A binder for a long helical surface must cover exposed hydrophobic side chains while accommodating the charged residues that run beside them. That was the problem posed by a site on a MarR family EPS-associated transcriptional regulator from unclassified Candidatus Omnitrophota.

The target sequence was: MDEHDLLKEDTLNIIREVGDNPSLNQRVLSKKLDISLGKTNYLLKELAKKGIIKIASFSKNPGKAKKVKYLLTQKGLSEKMNLTYHFLKVKERQFEALKREYEKIQEANNVEQKDHSDNRGDRLLREEVHRDSPKEL

The starting design, a 67-residue minibinder with two helices joined by a loop, was: MLEELRREIERLFEEVEREFKRLFRRFRRGEPIDPDEFDELSEKFARLREKVEEFARELEEEEEDDD

Predicted structure:
Amino acid sequence: MDEHDLLKEDTLNIIREVGDNPSLNQRVLSKKLDISLGKTNYLLKELAKKGIIKIASFSKNPGKAKKVKYLLTQKGLSEKMNLTYHFLKVKERQFEALKREYEKIQEANNVEQKDHSDNRGDRLLREEVHRDSPKEL
Amino acid sequence: MLEELRREIERLFEEVEREFKRLFRRFRRGEPIDPDEFDELSEKFARLREKVEEFARELEEEEEDDD
């Protein structure tokens, strides 16, 4: 996954969290997604600039600074689905890689089991091949 | 309609993410994994892809109507 994909993944995760909890603040979001506060701030500003989210300010308590809410726009819902499709394809590739690795291990185990489980069990009724071998000729 | 489909996609995507992460972790720990688990997750990926593609088509129809 290149740097472009990593940024897209962080972007999708921010959009998902904003959609789930519009009262989320940047510090909580940064911790929940395990990204720096600076990167969180940058991405939120870029998403607002692109019209993907809205930043709403409101009065809450007397004498305290205004609180900020992050809201998804219709463009934001569209972008969320575009990113979801992108990462669906990424996850599909990762899953297929894991499945191939699993299958290789299973084939190796089958070969090893054949080597250990002597084929004589499968030929119990066919007389021992050893007995078909010349008892010296 | 779009809202319902969007919520279904989001639910399925979270489910697929969770199941893949769990399967990946079990595999790396050497825990036994039933081959059917891979097939079941493959089917969920396929369903999710179909739903996302359906959403994209319906969204394009709505954008044309709005614009």
């Amino acid at each position: 996954m290149d740097e472009h994909d990593l940024l897209k993944e962080d972007t999708l995760n921010i959009i998902r969290e904003v959609g789930d909890n519009p009262s989320l603040n940047q510090r909580v979001l940064s911790k929940k997604l395990d990204i720096s506060l600076g990167k969180t701030n940058y991405l939120l500003k870029e998403l607002a600039k692109k019209g993907i989210i809205k930043i709403a300010s409101f009065s809450k308590n007397p004498g305290k600074a205004k609180k900020v809410k992050y809201l998804l726009t219709q463009k934001g819902l569209s972008e969320k689905m575009n990113l979801t499709y992108h990462f669906l394809k990424v996850k599909e590739r990762q899953f297929e890689a894991l499945k191939r690795e699993y299958e290789k291990i299973q084939e190796a185990n089958n070969v090893e089991q054949k080597d250990h489980s002597d084929n004589r069990g499968d030929r119990l009724l066919r007389e021992e091949v050893h007995r078909d071998s010349p008892k010296e000729l | 309609m779009l809202e319902e489909l969007r919520r279904e996609i989001e639910r399925l995507f979270e489910e697929v993410e969770r199941e893949f992460k769990r399967l990946f972790r079990r595999f790396r720990r050497g825990e036994p994994i039933d081959p059917d688990e891979f097939d079941e997750l493959s089917e969920k990926f396929a369903r999710l892809r179909e739903k996302v593609e359906e959403f994209a088509r319906e969204l394009e129809e709505e954008e044309e109507d709005d614009d």

Every structure and outcome described here reflects a computer model's view of the interface, and none was measured in a laboratory. Each design was made from, and compared with, the best one so far, called the baseline.

The first design, F27L, edited a binder phenylalanine in the first helix that lay against the target's Leu98, Glu101, Tyr102 and Ile105. Predicted affinity fell sharply, and the binder could no longer be placed reliably. Leucine is also hydrophobic, so this patch probably needed the reach or flat shape of the ring.

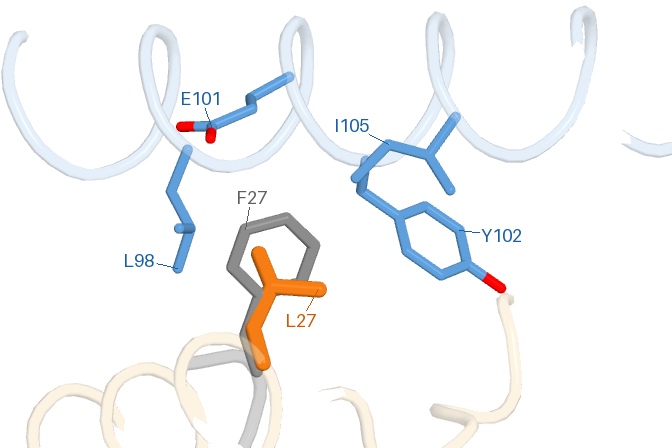
F27L overlaid on the earlier pose, with the old side chain gray, the new one orange, and target Leu98, Glu101, Tyr102 and Ile105 blue. The close-ups each come from a single predicted structure, whose polar contacts are dashed; the discussion ignores those that don't recur across predictions.

E10K+F20W+F55M changed both helices. Binder Glu10 had formed a salt bridge with target Lys80, Phe20 had touched target Gln94, Phe95 and Leu98, and Phe55 had met target Met81. The result was a large fall in predicted affinity, with no dependable pose. Repulsion between lysines or crowding by tryptophan could have been responsible, but the effects could not be separated.

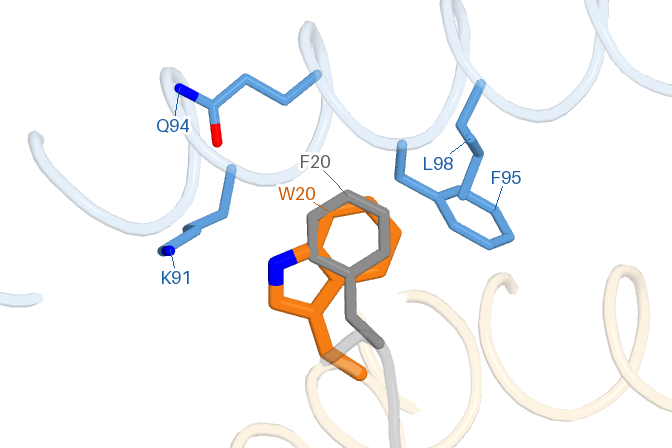
F20W beside target Lys91, Gln94, Phe95 and Leu98.

In E17Q+R49A, the binder exchanged Glu17, which paired with target Arg16, and Arg49, which paired with target Glu92 and hydrogen-bonded to target Tyr85. Predicted affinity fell steeply, leaving the binder's position uncertain. Both edits removed charges, suggesting that one or both ion pairs helped align the starting helices.

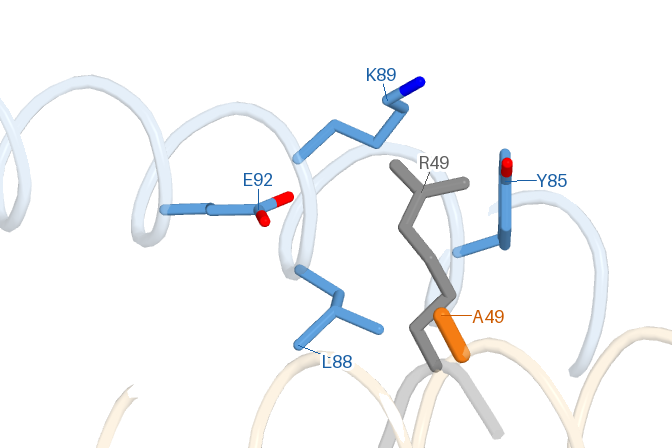
R49A with target Tyr85, Leu88, Lys89 and Glu92.

R28N replaced a first-helix arginine that had no consistent partner on the target. Predicted affinity held steady, so the starting design remained the baseline. Asparagine found no partner either, as would be expected outside the interface, although a few contacts shifted elsewhere.

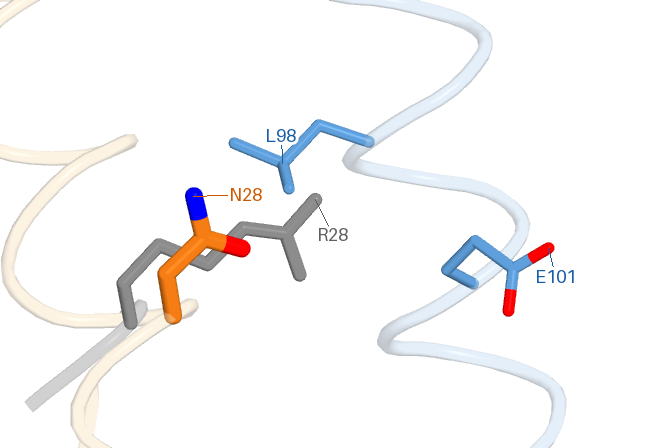
R28N with target Leu98 and Glu101.

F20L returned to the first-helix ring that rested against target Gln94, Phe95 and Leu98. Predicted affinity rose, and this design became the baseline. Leu20 touched target Lys91 and Phe95, while binder Leu23 gained contact with target Phe95 and binder Ile33 settled against target Tyr102. The smaller side chain may have let its neighbors fit more closely. The same substitution had fared very differently at position 27, showing how much the surroundings mattered.

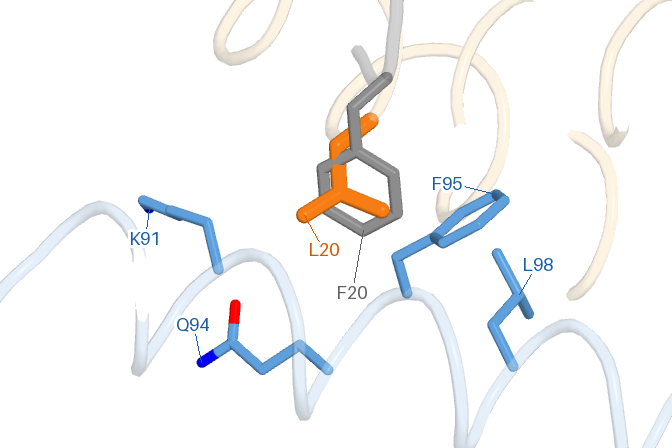
F20L among target Lys91, Gln94, Phe95 and Leu98.

In the binder's loop, I33W altered a residue that both leaned on target Tyr102 and made a backbone hydrogen bond to it. There was little change in predicted affinity, and the edit was not kept. Trp33 still touched the tyrosine, but the backbone hydrogen bond now came from binder Phe27, perhaps an even exchange.

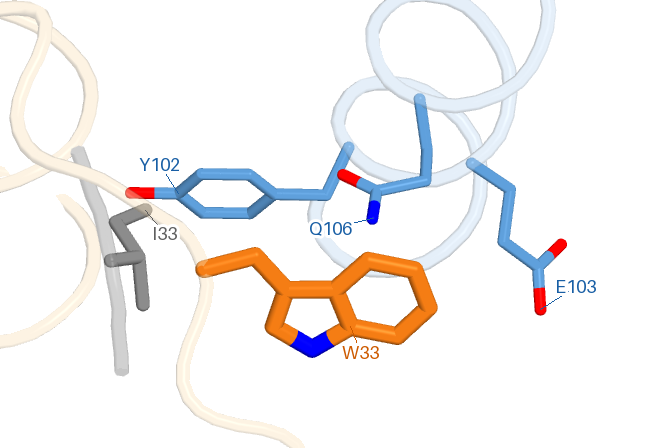
I33W near target Tyr102, Glu103 and Gln106.

S42M lengthened a small second-helix residue lying against target Phe95. Predicted affinity stayed level, and serine was retained. Methionine reached target Lys99 as well as Phe95, but brushing a flexible lysine apparently added little.

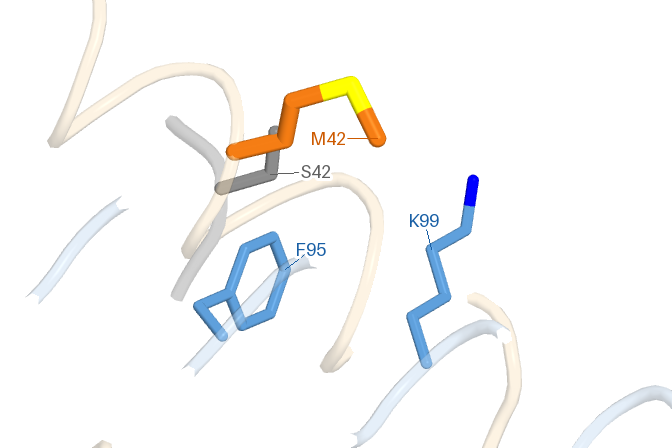
S42M beside target Phe95 and Lys99.

Farther along that helix, F55S removed the ring that met target Met81. This left predicted affinity about the same, and the baseline stood. Ser55 made no lasting contact, and binder Leu23 lost touch with target Phe95. The ring at position 55 therefore seemed to contribute little.

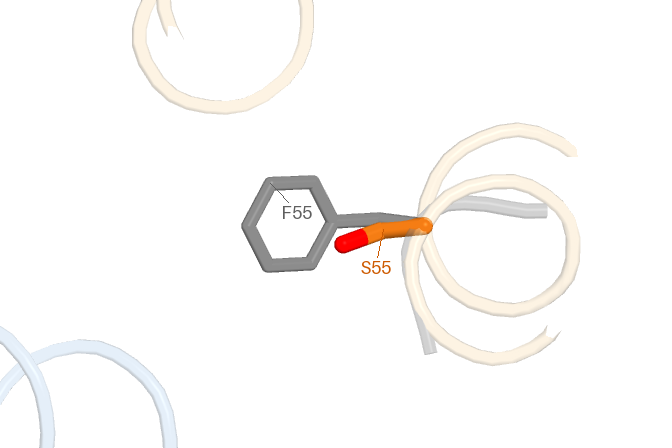
F55S, with the old binder overlaid on the new pose and no target residue near enough to draw.

R6D+E63A edited both ends of the binder. Arg6 had touched target Leu77 while sitting near the like charge of target Lys80, and Glu63 had only grazed target Gln74. The pair raised predicted affinity and was carried forward with F20L. Asp6 formed a salt bridge with target Lys80, whereas Ala63 remained marginal. Elsewhere, binder Glu17 traded its bridge to target Arg16 for contact with target Lys91. Turning repulsion into attraction at position 6 was the likeliest explanation, though neither edit was tested alone.

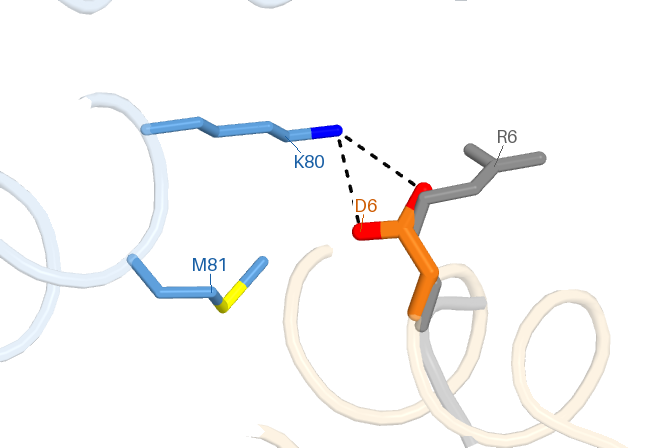
R6D near target Lys80 and Met81, with the old binder overlaid on the new pose.

E40D+S42G+V52I lay entirely in the second helix, where Glu40 had no regular partner, Ser42 touched target Phe95 and Val52 touched target Tyr85. Predicted affinity hardly moved, and the design was set aside. Asp40 stayed unengaged, Gly42 nearly lost contact, and Ile52 additionally reached target Leu88. Small gains and losses may have cancelled, or each may have been negligible.

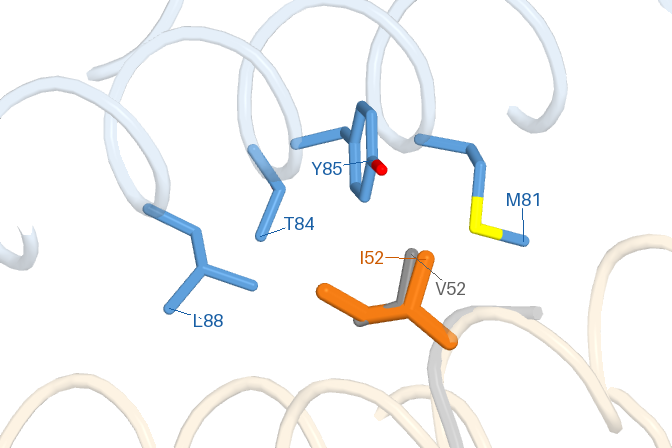
V52I with target Met81, Thr84, Tyr85 and Leu88, the old binder superimposed on the new pose.

L41I+F45R changed two binder residues that touched target Phe95, with Phe45 also contacting target Leu88, Lys91 and Glu92. Predicted affinity fell far below the baseline. Ile41 kept its contact, while Arg45 made a salt bridge with target Glu92 and lost the ring's other partners. The new ion pair was probably a poor substitute for that nonpolar packing, although L41I may have contributed.

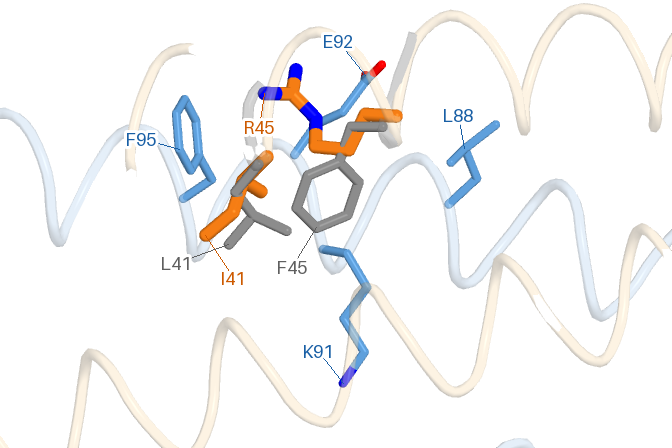
L41I+F45R facing target Leu88, Lys91, Glu92 and Phe95.

F45L put leucine in place of the same ring, between target Leu88, Lys91, Glu92 and Phe95. Predicted affinity was essentially unchanged, and Phe45 stayed. Leu45 touched only target Glu92 and Phe95. Taken with the previous design, this suggested that hydrophobic cover of target Phe95 mattered more here than aromaticity.

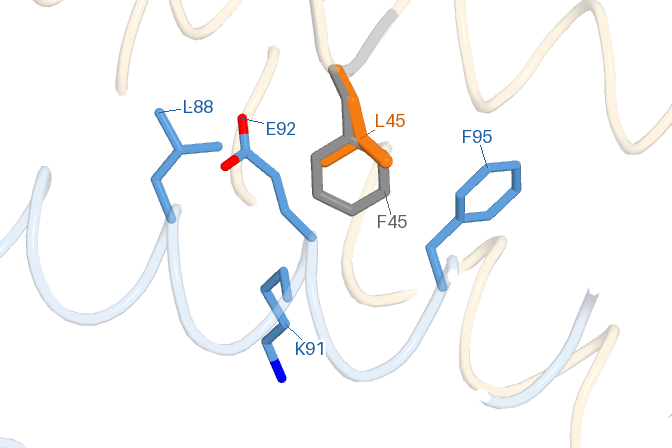
F45L facing target Leu88, Lys91, Glu92 and Phe95.

F27M+F38D replaced the rings on either side of the binder's loop. Phe27 had covered target Leu98, Glu101, Tyr102 and Ile105, and Phe38 had covered target Phe95, Lys99 and Tyr102. A fall in predicted affinity followed. Met27 kept only target Leu98 and Glu101, Asp38 kept only target Lys99, now through a salt bridge, and binder Ile33 lost its backbone hydrogen bond. A looser enclosure of target Tyr102 was a plausible cause.

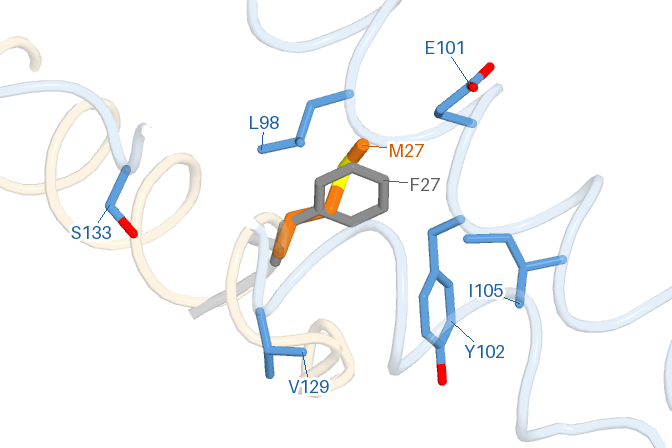
F27M with target Leu98, Glu101, Tyr102 and Ile105.

F13I+F27W+V52M again changed Phe27 on the patch around target Tyr102, along with Phe13, which touched target Arg16, Thr84, Phe87 and Leu88, and Val52, which touched target Tyr85. Predicted affinity fell. Ile13 retained only target Thr84 and Phe87, and Trp27, despite its size, missed target Tyr102 and Ile105. Met52 added target Thr84, which apparently could not offset the loss of one or both phenylalanines.

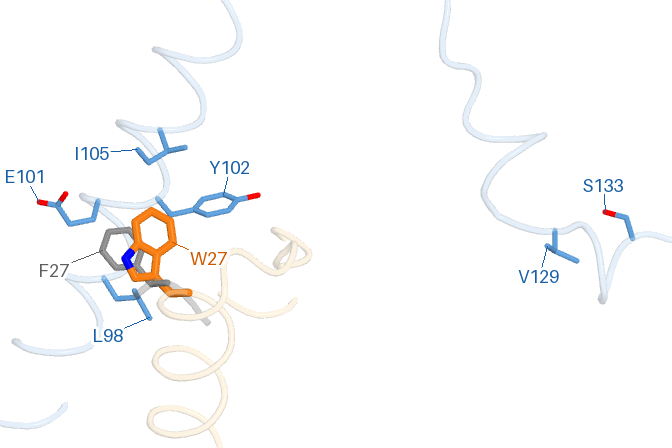
F27W with target Leu98, Glu101, Tyr102 and Ile105.

S42G, now alone, removed the binder's serine side chain beside target Phe95. Neither predicted affinity nor the baseline shifted appreciably. Glycine only skimmed the target ring. With methionine also tolerated, position 42 appeared largely indifferent to size.

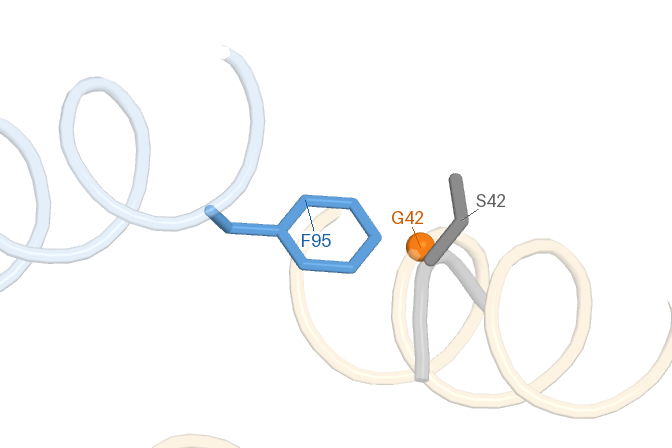
S42G next to target Phe95.

E10D+F38L+V52L preserved the charge or hydrophobicity of each position. Glu10 had contacted target Arg16 and bridged to Lys80, close to the target's like-charged Asp20. Phe38 had touched target Phe95, Lys99 and Tyr102, and Val52 had touched target Tyr85. Predicted affinity remained comparable, and the edits were dropped. Asp10 bridged to both basic residues, Leu38 kept the ring's partners, and Leu52 added target Thr84 and Leu88, while binder Ser42 and Leu59 lost some packing. Similar chemistry seemed to do similar work.

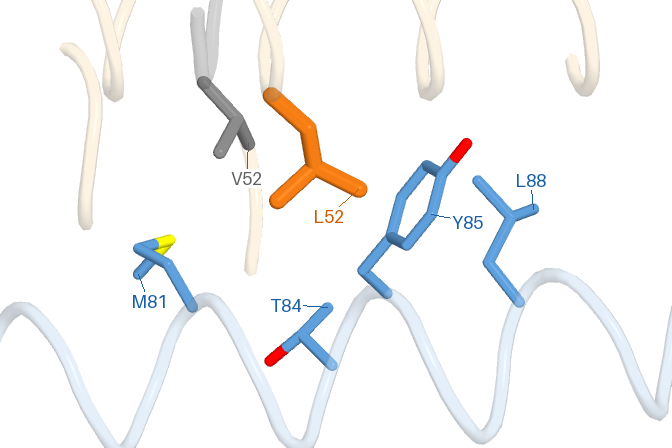
V52L among target Met81, Thr84, Tyr85 and Leu88.

In E14D+V52I+A63M, Glu14 had lacked a stable contact, Val52 had rested on target Tyr85, and Ala63 had scarcely reached target Gln74. A rise in predicted affinity made this the new baseline. Asp14 formed a salt bridge with target Arg16, Ile52 touched target Thr84 and Tyr85, and Met63 lay against target Gln74. Binder Ile9 and Phe13 also gained contact with target Met81 and Lys91, respectively. The ion pair and fuller packing may both have helped, but no single edit could be credited.

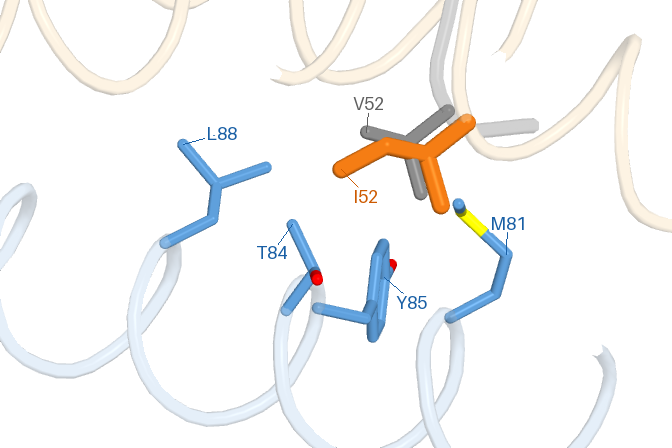
V52I among target Met81, Thr84, Tyr85 and Leu88.

F13T+I52V+L59F edited Phe13, then touching target Thr84, Phe87 and Lys91; Ile52, touching target Thr84 and Tyr85; and Leu59, touching target Gln74, Leu77 and Ser78. Predicted affinity fell, and the baseline was kept. Thr13 made only glancing contacts with target Arg16 and Thr84, Val52 lost target Thr84, and Phe59 lost target Leu77. Binder Glu17 also lost its salt bridge to target Lys91. Uncovering target Phe87 may have mattered, although every edited position gave up contact.

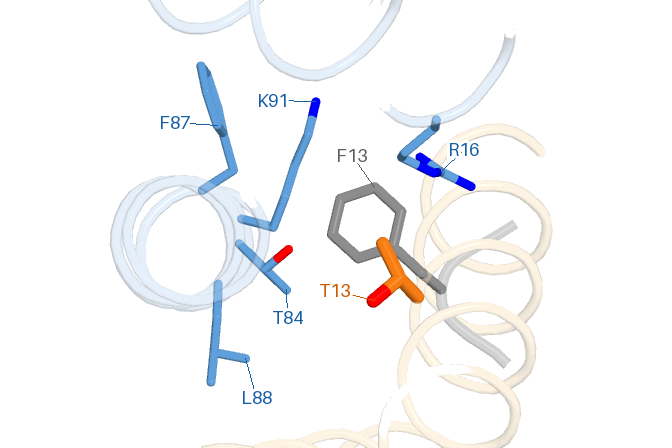
F13T with target Arg16, Thr84, Phe87, Leu88 and Lys91.

The best design overall was R6D+E14D+F20L+V52I+E63M relative to the start, with a confidently modelled interface and much higher predicted affinity.

Its sequence was: MLEELDREIERLFDEVERELKRLFRRFRRGEPIDPDEFDELSEKFARLREKIEEFARELEEEMEDDD

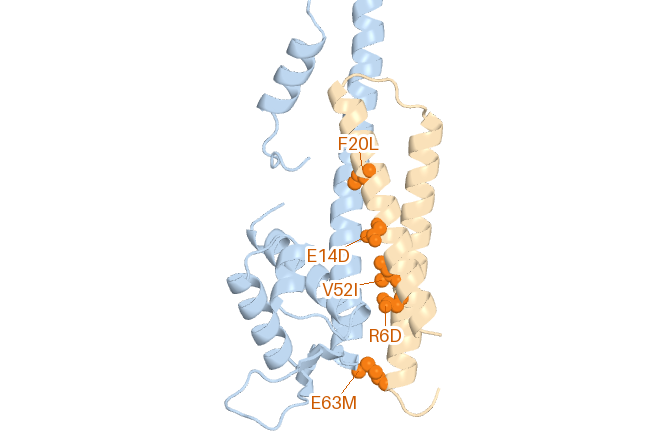
The final complex, with the target pale blue, the binder pale orange, and side chains that differ from the start as orange spheres.

The predictions favored a hydrophobic stripe on the binder, bordered by complementary charges. Phe27 against the target's Tyr102 patch had the clearest support, since every design replacing it lost predicted affinity. Phe13 over target Phe87 also appeared important, though it was only changed alongside other residues. Around target Phe95, binder position 20 favored leucine over phenylalanine, while positions 38 and 45 accepted either. Along the edges, the favored design placed acidic residues at 6, 10, 14 and 17 toward target Lys80, Arg16 and Lys91, kept Arg49 opposite target Glu92, and extended its packing with Ile52 and Met63.

Binder positions 28, 33, 42 and 55 tolerated the single edits tried. The predictions argued against designs that shrank the rings at 13 or 27, put charges at 38 or 45, or removed or reversed the paired charges at 10, 17 and 49. New salt bridges accompanied higher predicted affinity at the margins of the interface, but not when they replaced its hydrophobic core.